Researcher: How does the starting antibody Fv sit on its target, 7170_t:CDS:1 from Funneliformis?

Target: MPRRIKWTQEELDALEKGMNEHGTNWETILLFYGPPGGPLKNRNSIQLKDKARNEKRRREKEGLQLGIFEKATGPNITLLTHQNTYV

Starting design: VH: EVQLLESGGGLVQPGGSLRLSCAASGFTSRTAFEMWVRQAPGKGLEWVSGIVVATDTTVYADSVKGRFTISRDNSKNTLYLQMNSLRAEDTAVYYCAYPLLDESTGSQFDIWGQGTMVTVSS VL: DIQMTQSPSTLSASVGDRVTITCRASQSVNNYLAWYQQKPGKAPKLLIYKASNLQSGVPSRFSGSGSGTEFTLTISSLQPDDFATYYCQQSYDDPTFGQGTKVEIK

Here is the predicted structure of the unmutated complex.
């Protein structure tokens, strides 16, 4: 049974900072904060998108301000790697 | 137009030190990862060190850890490589190289300097 | 470190030939793979980034494919300007280069 890799605070901070700078352009966020040595080096664009969506939903349920996570989109028709054509 | 110019190479004895500089000019976009790559005469390319610009995180090839230190001076737009305890196997042309993002087009591009020669010889 | 192995080490070809160079990583590098061209006495030139994206100004006869551990650079019709040494480089972890592939005139 695969274990879920928990997000660290360093990763969460980098995702938020990257989104403030680049919106939902996950590949650009990974250019600056990802491999080969950035704090998001163990994440891919799908994981960034999913985490941002989950953070938005968590904040909605808890009545918190969304901040940059407002830009995270709801469910997509295609969830993997294909951001350029989906809602 | 963005250009990189390496300097500081030369002839040095084993155990000596050199500091390489990579001066960048004409920048219009943020760099992501700035690196040094070397090439021994007649040999292939070897990555030496890099710095993640967004976080100032430094990384080193195992062959140079503890001997080389990468750093930046943002006010001079200059990347440095401090090389200590030099060995004959460090003899190479040293390049600096910057992958860049053109945010107006979304294209990634890459800029290399012309290289500076380091010779470590008795 | 992630070891990058290129094949072949040397390739003899004629103008007009389709040329294929392969690069194998010792572990997955996802799509963090670049291809460089280098001519003697010159700095390397980026051809392909993120496995398959053609760098601006690079002729469309160059293409890259693959992901994970296996990658290919293809030149669809070799031109005189293409005789050079080609390197793959991963940036998934601390960057490493393949040993190079020299493309020579037959």
């Amino acid at each position: 049974m695969p274990r879920r890799i928990k997000w660290t605070q360093e990763e969460l901070d980098a995702l938020e900072k990257g989104m403030n700078e680049h919106g939902t352009n996950w590949e650009t966020i990974l250019l600056f904060y990802g491999p080969p040595g950035g704090p998001l080096k163990n994440r891919n664009s799908i994981q960034l998108k999913d985490k941002a969506r989950n953070e938005k939903r968590r904040r909605e349920k808890e009545g918190l301000q969304l901040g940059i996570f407002e830009k995270a989109t709801g469910p997509n028709i295609t969830l993997l790697t294909h951001q350029n054509t989906y809602v | 137009e963005v250009q990189l110019l390496e300097s500081g190479g030369g002839l040095v004895q084993p155990g000596g030190s050199l500091r390489l500089s990579c001066a960048a000019s004409g920048f219009t976009s943020r760099t992501a990862f700035e690196m040094w790559v070397r090439q021994a005469p007649g040999k292939g390319l070897e990555w030496v060190s890099g710095i993640v610009v967004a976080t100032d995180t430094t990384v080193y090839a195992d062959s140079v850890k503890g001997r080389f230190t990468i750093s930046r001076d943002n006010s001079k737009n200059t990347l440095y490589l401090q090389m200590n305890s030099l060995r004959a196997e460090d003899t190479a042309v040293y390049y600096c190289a910057y992958p860049l993002l053109d945010e107006s087009t979304g294209s990634q591009f890459d800029i290399w300097g012309q290289g500076t020669m380091v010779t470590v010889s008795s | 470190d992630i070891q990058m192995t290129q094949s072949p080490s040397t390739l003899s070809a004629s103008v007009g030939d389709r040329v294929t160079i392969t690069c194998r990583a010792s572990q997955s590098v996802n799509n963090y793979l670049a291809w460089y061209q280098q001519k003697p006495g010159k700095a390397p030139k980026l051809l392909i980034y993120k496995a398959s994206n053609l760098q601006s100004g690079v002729p469309s006869r160059f293409s890259g494919s693959g992901s994970g551990t296996e990658f290919t650079l293809t030149i669809s019709s070799l031109q005189p300007d293409d005789f050079a040494t080609y390197y793959c480089q991963q940036s998934y972890d601390d960057p490493t280069f393949g040993q190079g592939t020299k493309v020579e005139i037959k």

Modeller: All structures and outcomes here are model predictions, untested by experiment. Numbering is sequential along each chain. On the target's helical surface, heavy Ala32 and Leu101 meet Leu31, heavy Arg30 and Ala32 meet Phe32, and heavy Ala54 and Thr55 meet Tyr33. Heavy Phe33, Val52 and Thr55, with light Tyr32 and Pro95, cover the target's Pro35–Pro39 loop. Salt bridges join heavy Arg30 to target Glu21 and light Lys50 to target Glu27. Each mutant is compared with the template, the best design so far.

Researcher: What does heavy Leu101Ser/Glu103Trp do?

Modeller: It gives a poorer predicted binder, with no reliable pose. In CDR-H3, Leu101 rests on target Leu31 while Glu103 has no stable contact. Losing that hydrophobic packing may hurt, though the bulky tryptophan could too.

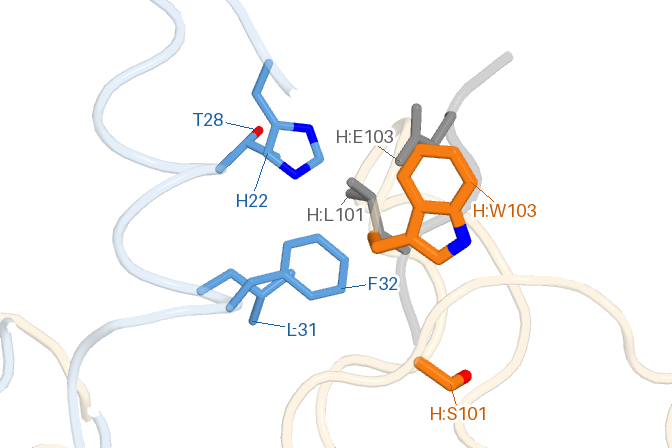
Heavy Leu101Ser/Glu103Trp overlaid on the template's pose near target Leu31 and Phe32, with old side chains gray, new ones orange and target residues blue. Only one of the repeated predictions is pictured each time, with dashes for its possible hydrogen bonds; some don't hold up in repeat predictions, and the text doesn't count them.

Researcher: And heavy Thr55Val with light Tyr32Ser/Tyr92Asn?

Modeller: This is a better predicted binder and becomes the template. Valine keeps threonine's contacts with target Tyr33 and Pro39, and trading a hydroxyl for a methyl plausibly suits those rings. Both light positions lose touch with the target, but the pose shifts, bringing heavy Phe33 and Val52 onto target Pro35. No single edit can be credited.

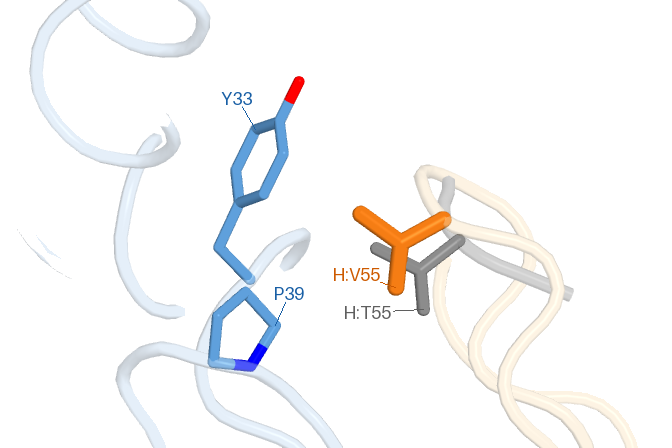
Heavy Thr55Val beside target Tyr33 and Pro39.

Researcher: What about heavy Arg30Gln/Leu101Thr with light Asp94Ser?

Modeller: The mutant is a poorer predicted binder. Neutral glutamine still meets target Phe32 but loses the Glu21 salt bridge, a likely cost. Thr101 keeps target Leu31, and light 94 still only grazes target Pro36, which heavy Phe33 now leaves.

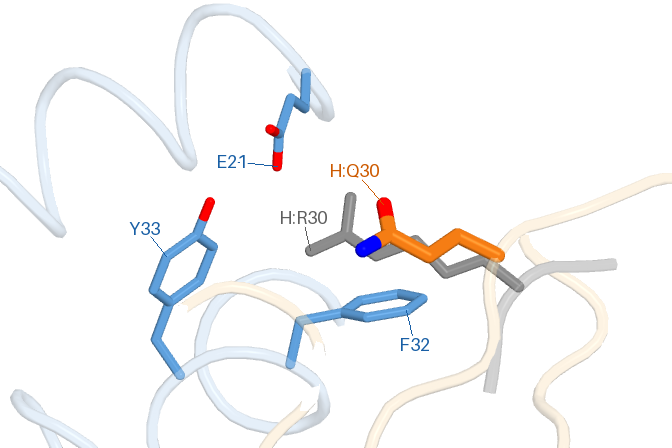
Heavy Arg30Gln near target Glu21, Phe32 and Tyr33.

Researcher: How does heavy Pro99Arg/Gln108Glu fare?

Modeller: It is a better predicted binder, and both edits carry forward. These CDR-H3 positions go from no stable contact to packing against target Leu31. Despite their charged tips, both side chains have methylene groups that can cover a leucine, which may explain the gain.

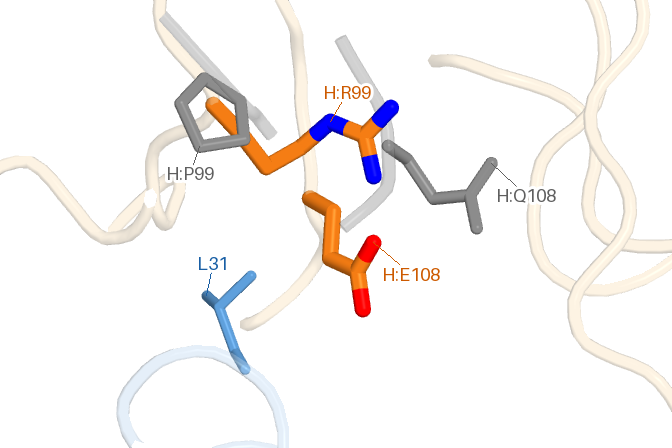
Heavy Pro99Arg/Gln108Glu at target Leu31, with the old binder overlaid on the new pose.

Researcher: And heavy Glu34Lys/Leu101Tyr/Glu108Gln?

Modeller: A poorer predicted binder results. Tyr101 keeps leucine's contacts with target Leu31 and Phe32 and adds Thr28. Gln108 stays on target Leu31, and position 34 makes no lasting contact either way. The contacts don't explain the drop.

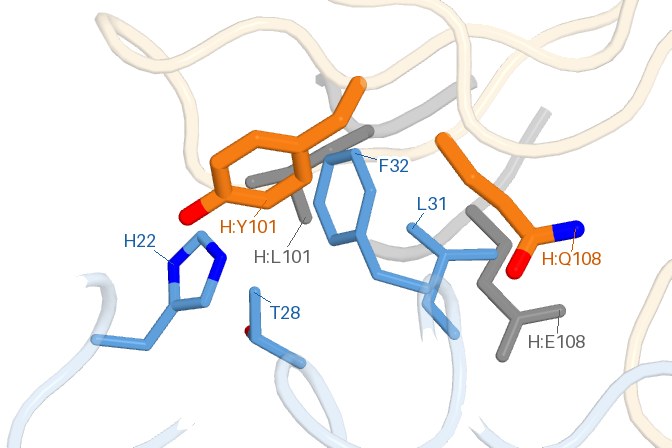
Heavy Leu101Tyr/Glu108Gln near target Thr28, Leu31 and Phe32.

Researcher: What happens with heavy Thr31Trp/Ala54Val/Thr57Ser?

Modeller: That is a much poorer predicted binder. Position 31 still only brushes target Phe32, and Val54 keeps target Phe32 and Tyr33, but the smaller Ser57 loosens from target Gly37. Heavy Leu101 gains target Thr28, while heavy Phe33 and Val52 lose target Pro35 and Val52 also loses Gly38. Weaker loop coverage may be responsible.

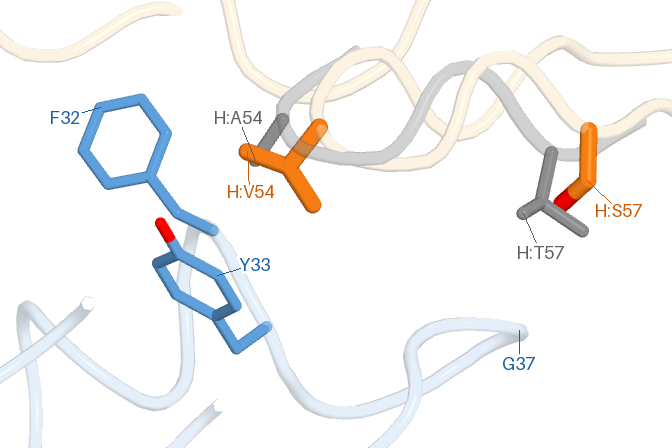
Heavy Ala54Val/Thr57Ser near target Phe32, Tyr33 and Gly37.

Researcher: And heavy Ala32Pro/Glu103Pro?

Modeller: Together they make a poorer predicted binder. Pro32 retains target Leu31 and Phe32, and position 103 stays uninvolved, but heavy Ala54 loses target Phe32. Proline restricts the backbone, so either loop might be strained.

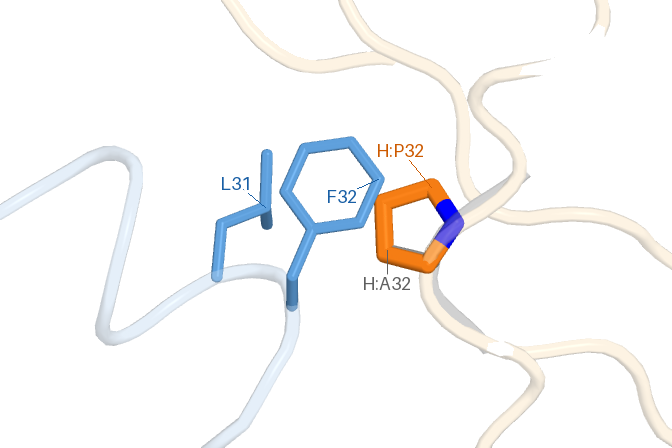
Heavy Ala32Pro against target Leu31 and Phe32.

Researcher: What about heavy Ala32Ser with light Pro95Gly?

Modeller: This mutant is a far poorer predicted binder. Serine keeps alanine's packing and adds a hydrogen bond to the backbone of target Leu31. However, glycine gives up the ring that lies against target Pro36, and light Lys50 loses its bridge to target Glu27. Those losses probably outweigh the new bond.

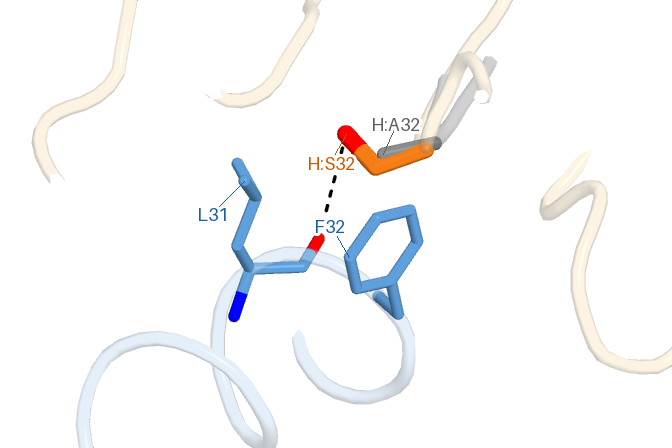
Heavy Ala32Ser against target Leu31 and Phe32.

Researcher: How about heavy Val52Ile/Leu101Glu?

Modeller: It is a poorer predicted binder. Ile52 keeps target Gly37 and Gly38 but loses Pro35, as does heavy Phe33. Glu101 hydrogen-bonds to target Thr28 and keeps Leu31 but leaves Phe32. A carboxylate probably suits this hydrophobic patch badly.

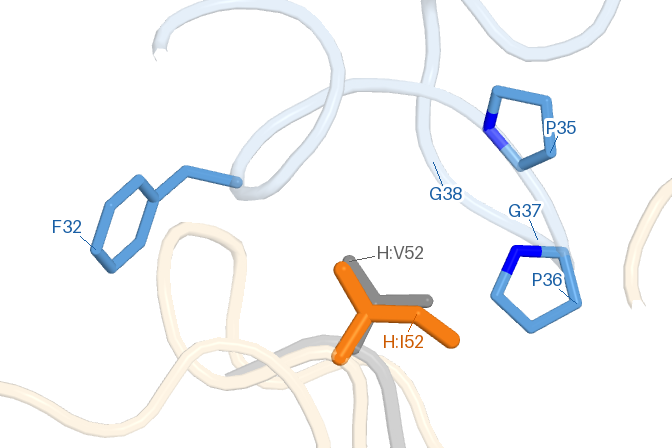
Heavy Val52Ile near target Pro35, Gly37 and Gly38.

Researcher: And light Asp94Tyr/Pro95Arg?

Modeller: The pair gives a much poorer predicted binder. Position 94 remains marginal, and Arg95 only grazes target Pro36, where proline sits snugly. Heavy Phe33 and Val52 also lose target Pro35. A compact ring seems to fit this CDR-L3 site better than a long, charged chain.

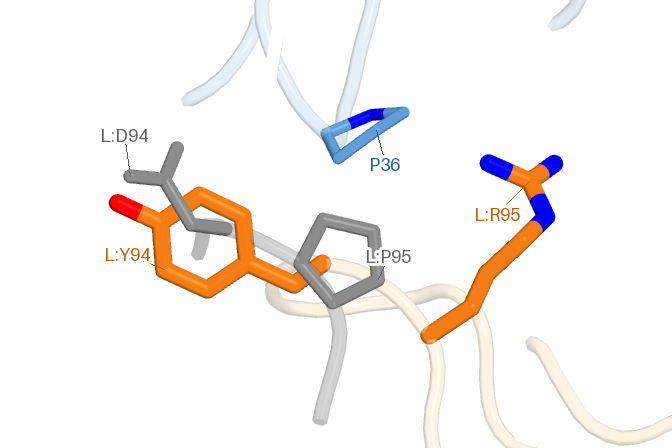
Light Asp94Tyr/Pro95Arg beside target Pro36.

Researcher: What does heavy Ala32Val with light Asn30Arg do?

Modeller: It is a comparable predicted binder, so the template stays. Valine preserves contact with target Leu31 and Phe32. Light 30, previously unengaged, hydrogen-bonds to the backbone of target Lys41, without evident net benefit.

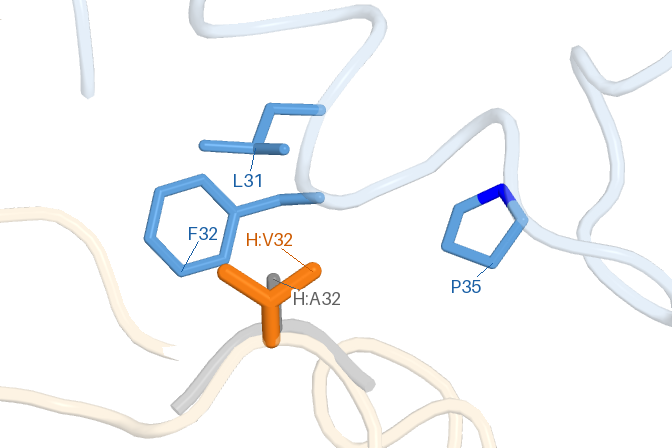
Heavy Ala32Val near target Leu31, Phe32 and Pro35.

Researcher: And heavy Glu103Pro with light Ser32Tyr?

Modeller: This is a better predicted binder and the new template. The restored tyrosine packs against target Pro35, which serine misses, and aromatic rings pair well with proline. That may compensate for heavy Phe33 and Val52 leaving target Pro35 and heavy Ala54 leaving target Phe32. Pro103 makes no stable contact, so any contribution from it is presumably indirect.

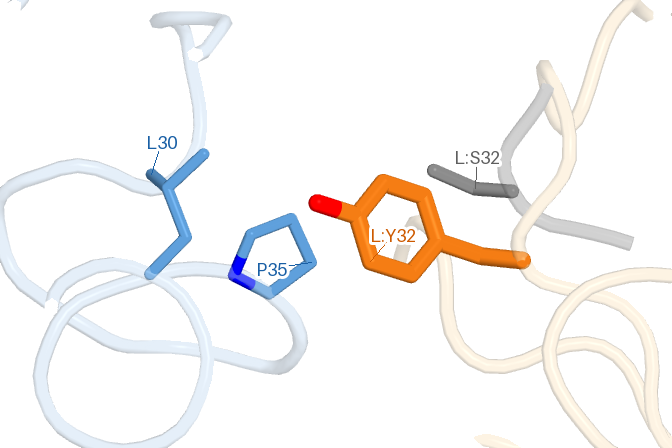
Light Ser32Tyr near target Leu30 and Pro35.

Researcher: What about heavy Ala32Gln/Thr57His?

Modeller: They yield a far poorer predicted binder. Gln32 still meets target Leu31 and Phe32, position 57 still skims target Gly37, and heavy Ala54 regains target Phe32. The contacts offer no explanation, though glutamine may be too large and polar here.

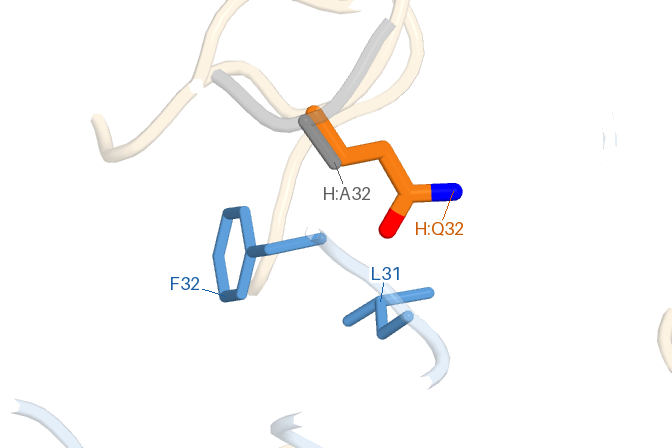
Heavy Ala32Gln against target Leu31 and Phe32.

Researcher: And heavy Leu101Ile with light Tyr32Phe?

Modeller: The result is a much poorer predicted binder. Isoleucine keeps target Leu31 and Phe32 and adds Thr28, while phenylalanine stays on target Pro35. Altered branching or the missing hydroxyl could matter, but the contacts don't say.

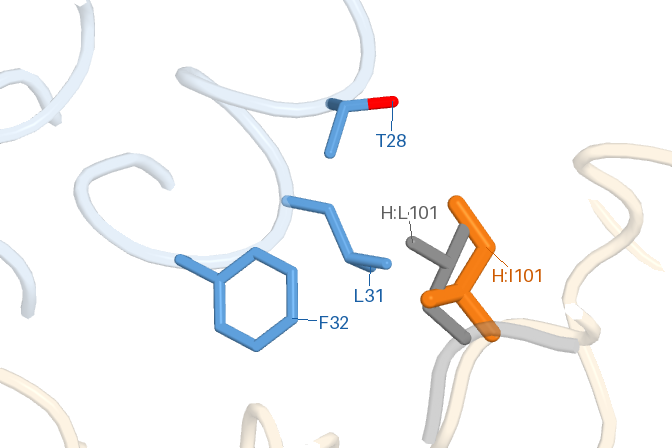
Heavy Leu101Ile near target Thr28, Leu31 and Phe32.

Researcher: How does heavy Arg30Glu/Phe33Pro/Thr57Asn fare?

Modeller: It is a far poorer predicted binder, and its pose is uncertain. The edits put an acid in place of target Glu21's salt-bridge partner and remove the aromatic ring from target Pro36. Either could be costly, whereas Thr57 has only slight contact with target Gly37 to lose.

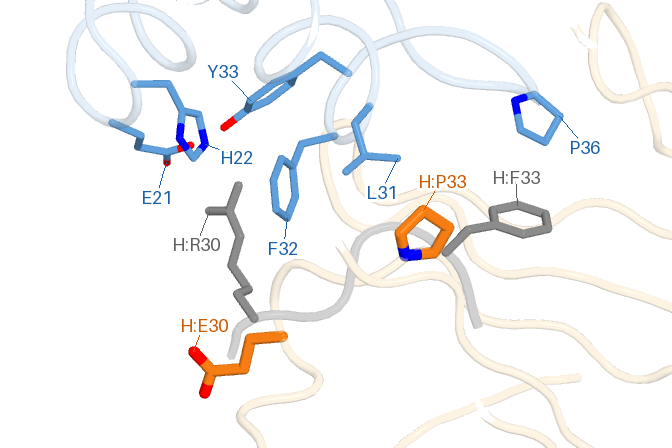
Heavy Arg30Glu/Phe33Pro overlaid on the template's pose near target Glu21, Phe32 and Pro36.

Researcher: And heavy Arg30Trp with light Pro95Thr?

Modeller: That makes a much poorer predicted binder. Tryptophan keeps target Phe32, which heavy Ala54 also picks up, but cannot form the bridge to target Glu21. Thr95 retains only faint contact with target Pro36. Both losses plausibly contribute.

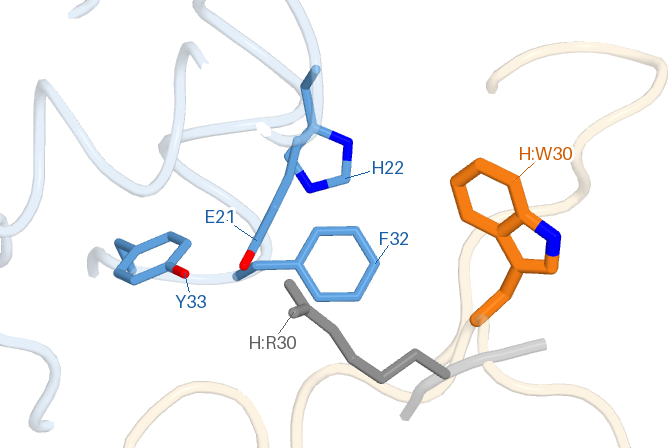
Heavy Arg30Trp near target Glu21, Phe32 and Tyr33.

Researcher: Which design comes out best?

Modeller: The one carrying heavy Thr55Val/Pro99Arg/Glu103Pro/Gln108Glu and light Tyr92Asn, with light Tyr32 restored. It is a far better predicted binder than the start, with a confidently modelled interface.

Final design: VH: EVQLLESGGGLVQPGGSLRLSCAASGFTSRTAFEMWVRQAPGKGLEWVSGIVVAVDTTVYADSVKGRFTISRDNSKNTLYLQMNSLRAEDTAVYYCAYRLLDPSTGSEFDIWGQGTMVTVSS VL: DIQMTQSPSTLSASVGDRVTITCRASQSVNNYLAWYQQKPGKAPKLLIYKASNLQSGVPSRFSGSGSGTEFTLTISSLQPDDFATYYCQQSNDDPTFGQGTKVEIK

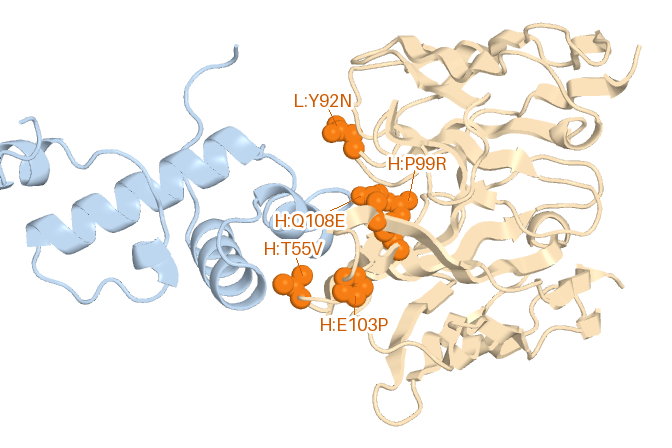
The final complex, target pale blue and binder pale orange, with side chains that differ from the start as orange spheres.

Researcher: So what does this target want?

Modeller: The predictions favor close, largely nonpolar coverage flanked by salt bridges. Target Leu31 and Phe32 suit heavy Leu101 and a small residue at heavy 32, with heavy Arg99 and Glu108 also covering Leu31. Target Tyr33 takes the small hydrophobic heavy Ala54 and Val55. The target's loop favors rings against its prolines, from heavy Phe33 and light Tyr32 and Pro95, and heavy Val52 against its glycines. Heavy Arg30 and light Lys50 supply positive charges for target Glu21 and Glu27.

Since the edits come in groups, individual effects are inferred. Still, every mutant replacing heavy Arg30, heavy Leu101 or light Pro95 is a poorer predicted binder. The predictions argue against those replacements, and against trading established packing for an extra hydrogen bond.